Tuning a nanobody against RsfS

The starting design is a 114-residue nanobody that the model cannot place on its target with any confidence. That target is RsfS, a bacterial ribosomal silencing factor. All structures and outcomes here are computed predictions, and none has been checked by experiment.

Target sequence: MEKIVFLGNAKFLSDQVKIQKIIKKLMDKKAKDIVIIDLRNFNHITDFFIICTCESSNHRKAVIESLEEEMKNLNISILFSDFNPLSQWNVLDLDDVIVHVFEEEARRFYDIEGLWSDAPQIKISENL

Starting nanobody: DVQLQESGGGLVQAGGSLRLSCAASGSISDFILVGWWRQAPGKEREFVARIINKRSIKLADSVKGRFTISIDSAENTLALQMNRLKPEDTAVYYCFAKGYNSYWGQGTQVTVSS

Residues are numbered sequentially along each chain, not by an antibody scheme. Each trial edits the parent sequence, meaning the best design so far, and is compared with it.

Trial 1. Leu33Met/Ser56Arg, in CDR1 and CDR2, gives a poorer predicted binder. Neither this variant nor the parent sequence has a reliable pose, so contacts cannot explain the drop. Both edits are discarded.

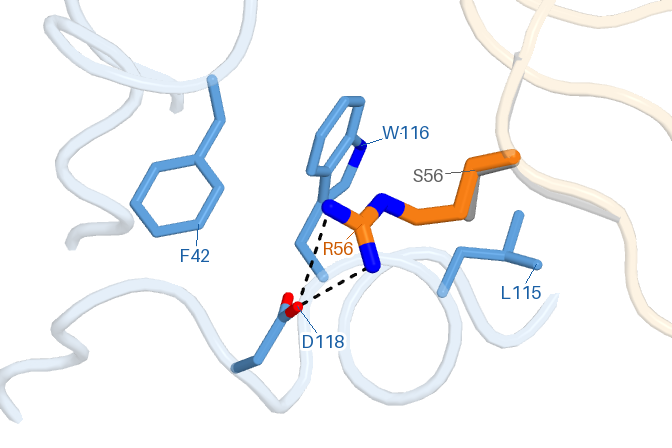
Ser56Arg near target Phe42, Leu115, Trp116 and Asp118, with the old binder laid onto the new pose, the old side chain gray, the new one orange and target residues blue. Here and below, any dashes link polar atoms that lie close in one sampled model; the text counts only contacts that most of the models share.

Trial 2. With Arg50Lys/Tyr100Arg, predicted binding is weaker. The edits keep a positive charge in CDR2 and trade an aromatic ring for another positive charge in CDR3. The placement remains too uncertain to say why this hurts, and the parent sequence stays.

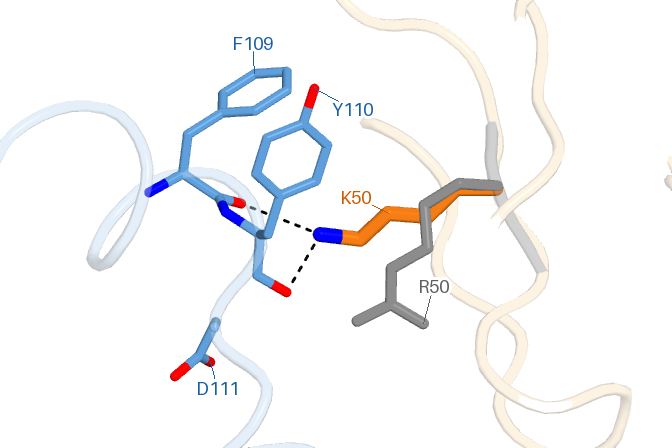
Arg50Lys near target Phe109, Tyr110 and Asp111, with the old binder laid onto the new pose.

Trial 3. Gly99Trp leaves predicted binding about the same. Adding a large ring to CDR3 does not settle the nanobody onto any site, and the glycine is kept.

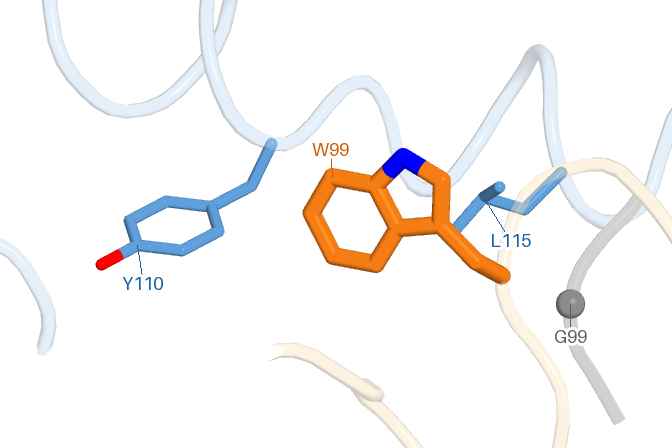
Gly99Trp with target Tyr110 and Leu115.

Trial 4. Ile32Asp/Lys98Arg is predicted to bind better, and a well-defined pose appears. In CDR1, Asp32 lies against the target's Leu115 and hydrogen-bonds to its Trp116. In CDR3, Arg98 touches target Phe42 and Trp116, hydrogen-bonds to the Leu115 backbone and forms a salt bridge with Asp118. Both suit a patch where hydrophobic surface sits beside polar partners, though this trial cannot divide the credit. The pair enters the parent sequence.

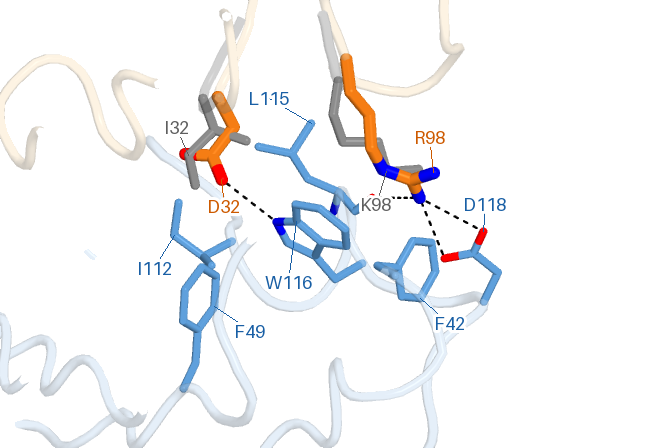
Ile32Asp and Lys98Arg with target Phe42, Leu115, Trp116 and Asp118.

Trial 5. Leu33Arg/Arg55Lys is a far poorer predicted binder, and the pose is lost. Leu33 had rested on the target's Ile45, an awkward neighbor for a charge. Arg55, in CDR2, had lain along target Phe80, Trp89 and Val91 while bonding to Asp82 and the Trp89 backbone, which lysine may not manage all at once. Either edit could be responsible, and neither is kept.

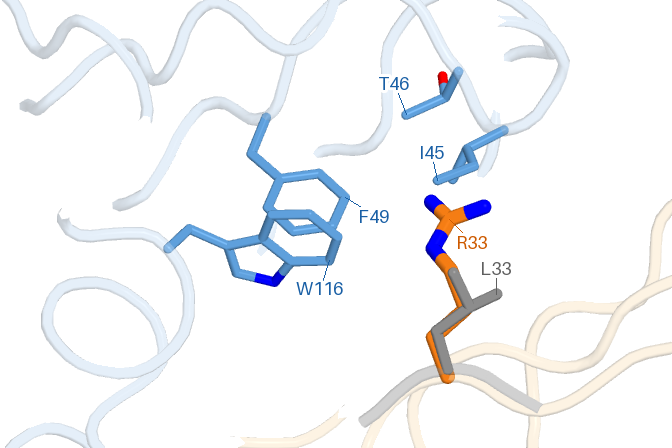
Leu33Arg near target Ile45, Phe49 and Trp116, with the variant laid onto the earlier pose.

Trial 6. Asp32Trp/Arg55Ile makes predicted binding much weaker, with no dependable placement. Tryptophan cannot accept the hydrogen bond that Asp32 takes from the target's Trp116, and isoleucine cannot form a salt bridge with target Asp82. Losing these polar links may outweigh any added hydrophobic surface. Both edits are dropped.

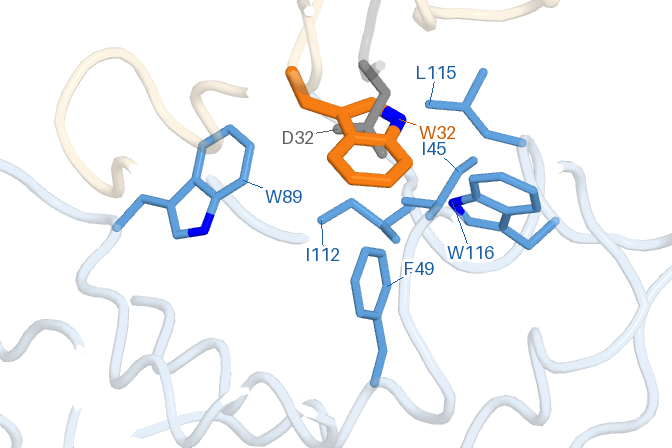
Asp32Trp with target Phe49, Leu115 and Trp116.

Trial 7. Asp32Tyr/Arg98Tyr is predicted to bind far worse. Two bulky neutral rings replace the charged residues that hold the target's Leu115, Trp116 and Asp118, and the pose dissolves. Crowding and the missing salt bridge are both plausible causes. The parent sequence stands.

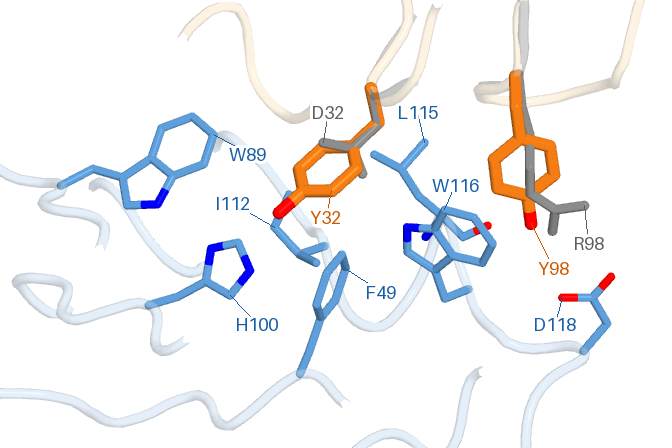
Arg98Tyr and Asp32Tyr near target Leu115, Trp116 and Asp118, with the variant laid onto the earlier pose.

Trial 8. Ser56Tyr gives a much poorer predicted binder, again without a clear pose. Ser56 sits against the target's Asp93 and hydrogen-bonds to it. Tyrosine also has a hydroxyl, but carries it at the far end of a ring that probably does not fit here. Serine stays.

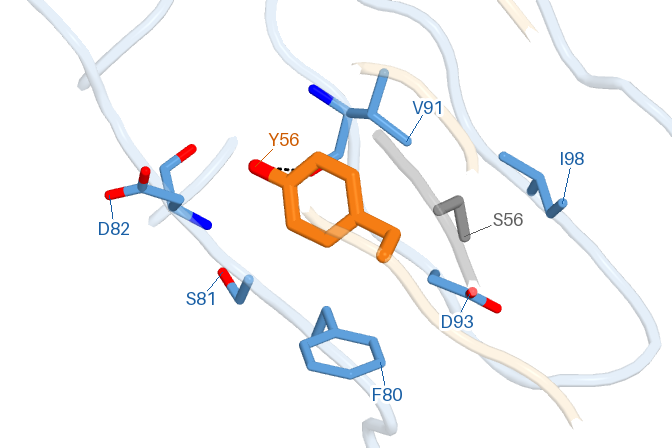
Ser56Tyr with target Phe80, Val91 and Asp93.

Trial 9. After Arg50Val, predicted binding is far weaker and the placement becomes uncertain. Arg50 links the backbone of the target's Ile45 to its Asp93, through a hydrogen bond and a salt bridge. Valine's short, uncharged side chain can make neither, which likely explains the loss. Arginine is retained.

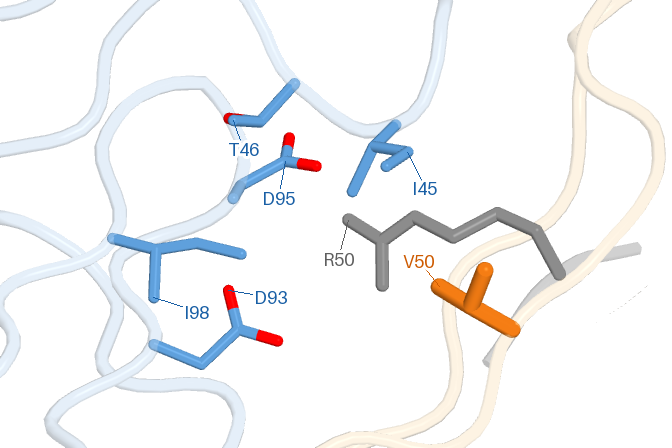
Arg50Val with target Ile45, Asp93 and Asp95.

Trial 10. Arg50Lys/Tyr100Val is predicted to bind much worse and has no settled pose. Lysine preserves the charge at 50 but offers fewer hydrogen-bonding options. Valine gives up Tyr100's hydrogen bond to target Asp111 and the ring that covers target Gly114 and Leu115. The two effects cannot be separated, and the variant is set aside.

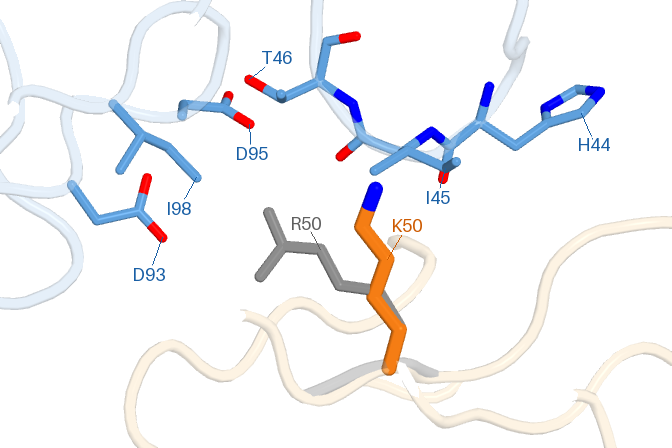
Arg50Lys near target Ile45, Asp93 and Asp95, with the variant laid onto the earlier pose.

Trial 11. Arg98Gln is a far poorer predicted binder, and it too loses the pose. Glutamine can still donate hydrogen bonds, but it is shorter and neutral, so the salt bridge to the target's Asp118 is impossible. This suggests that position 98 needs a positive charge with some reach. Arg98 remains.

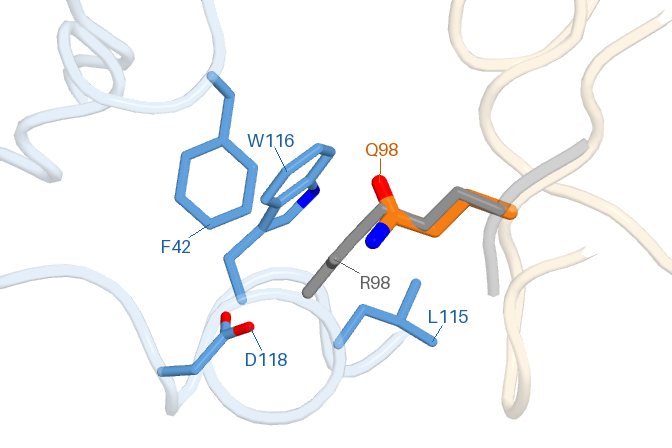
Arg98Gln near target Phe42, Trp116 and Asp118, with the variant laid onto the earlier pose.

Trial 12. With Ile52Val, predicted binding is stronger. This CDR2 residue loses one carbon and shifts its contact from the target's Phe49 to Ile45. The binder's Arg50 now leans on that isoleucine too, while its Arg98 leaves target Phe42. A smaller hydrophobic side chain may let the loop seat more comfortably. Val52 is carried forward.

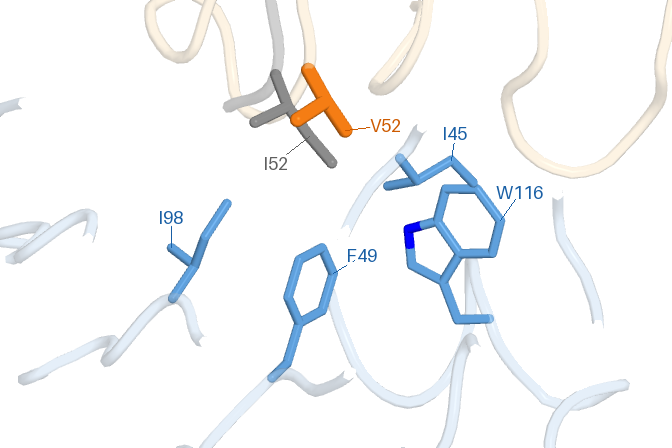
Ile52Val with target Ile45, Phe49 and Ile98.

Trial 13. Asn53Ala is a better predicted binder. Asparagine had touched target Phe49, Trp89 and His100 without a hydrogen bond, whereas alanine meets only Trp89. The binder's Val52 now reaches target Ile98 and its Lys58 reaches target Leu79, although Leu33 loses target Trp116 and Arg50 loses its backbone hydrogen bond. Removing an unsatisfied amide from among aromatic rings may be what helps. Ala53 joins the parent sequence.

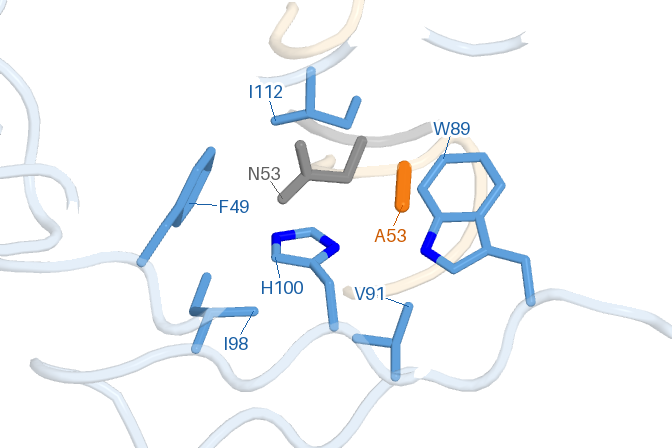
Asn53Ala with target Phe49, Trp89 and His100.

Trial 14. Leu33Val/Asn101Asp is predicted to bind better. Leu33 no longer had a steady partner, while the more compact Val33 nestles against the target's Ile45, and the binder's Arg50 regains its hydrogen bond to that residue's backbone. Position 101, in CDR3, makes no lasting contact before or after. The visible change is at 33, but an indirect effect of Asp101 cannot be excluded. Both are kept.

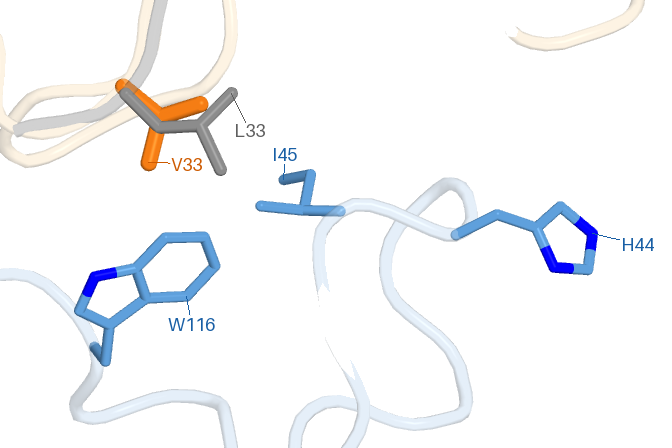
Leu33Val with target His44, Ile45 and Trp116.

Trial 15. Val52Tyr makes predicted binding far weaker. The ring keeps valine's contacts with target Phe49 and Ile98, adds Ile45 and hydrogen-bonds to His100. Elsewhere, however, the binder's Trp37 and Phe96 come away from target Ile45, and its Asp32 loses the hydrogen bond to Trp116. Tyrosine seems to win local contacts by displacing the rest of the interface, so valine stays.

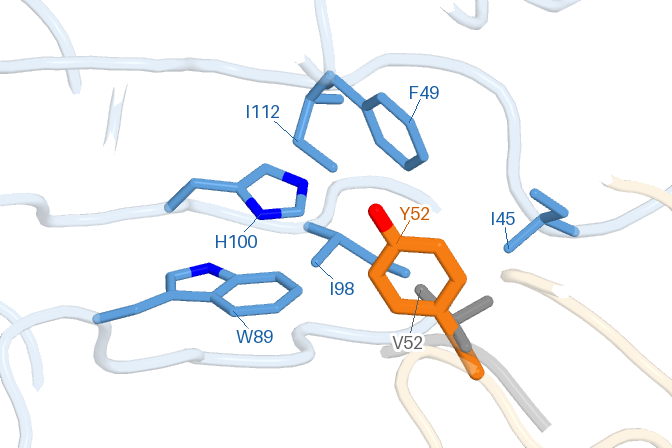
Val52Tyr with target Ile45, Phe49, Ile98 and His100.

Trial 16. Arg98Lys is predicted to bind about as well as the parent sequence. Lysine reproduces arginine's contacts with target Trp116, Asp118 and the Leu115 backbone, and the binder's Trp104 newly touches target Asn43. Either long, positive side chain appears to serve. Since this restores the starting residue, it hints that Asp32 mattered more in trial 4, though the surroundings have since changed. Arg98 is retained.

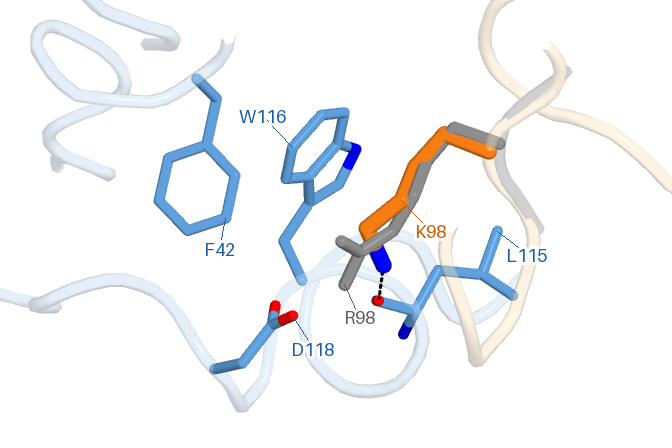
Arg98Lys with target Leu115, Trp116 and Asp118.

Trial 17. Ser56Arg is a much poorer predicted binder. Arginine replaces serine's hydrogen bond to target Asp93 with a salt bridge, keeps touching Phe80 and adds Val91. Yet the binder's framework residue Trp37 loses its hold on target Asn43 and Ile45. As with tyrosine, the likely trouble is bulk, here enough to shift the nanobody. The edit is discarded.

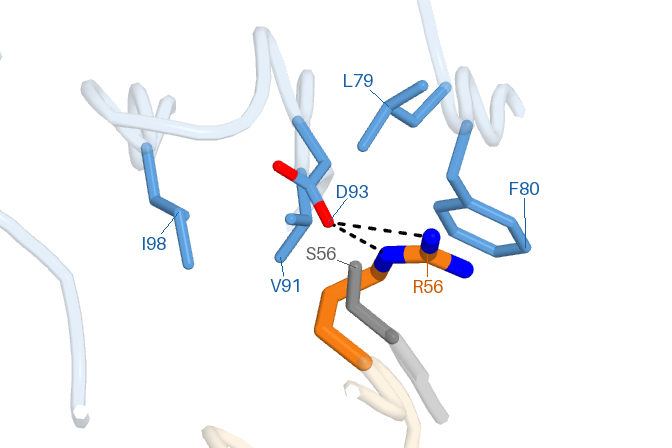
Ser56Arg with target Phe80, Val91 and Asp93.

The best design is the one from trial 14, carrying Ile32Asp/Leu33Val/Ile52Val/Asn53Ala/Lys98Arg/Asn101Asp. It is predicted to bind far better than the start, with a confidently modelled interface.

Final nanobody: DVQLQESGGGLVQAGGSLRLSCAASGSISDFDVVGWWRQAPGKEREFVARIVAKRSIKLADSVKGRFTISIDSAENTLALQMNRLKPEDTAVYYCFARGYDSYWGQGTQVTVSS

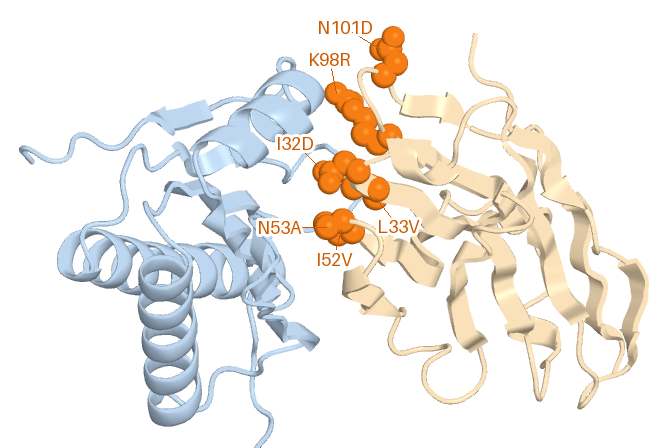
The final complex, with the target pale blue, the binder pale orange and side chains that differ from the start as orange spheres.

The predictions favor a binder that pairs compact hydrophobic contacts with well-placed polar ones. The target's Ile45 gathers the binder's Val33, Trp37 and Phe96, while target Phe49, Ile98 and Trp89 suit small side chains, valine at 52 and alanine at 53. Target aspartates take the binder's positive charges: Asp93 pairs with Arg50, Asp82 with Arg55, Asp95 with Lys58, and Asp118 with arginine or lysine at 98. The binder's Asp32, Ser56 and Tyr100 supply hydrogen bonds to target Trp116, Asp93 and Asp111, respectively. Of these positions, 32, 55 and 100 are only edited alongside others, and 37, 58 and 96 never are, so their individual importance is less certain.

The predictions disfavor removing the charge at binder positions 50 or 98 and adding bulk at 52 or 56. A large side chain there can gain an attractive contact of its own and still leave a much poorer predicted binder.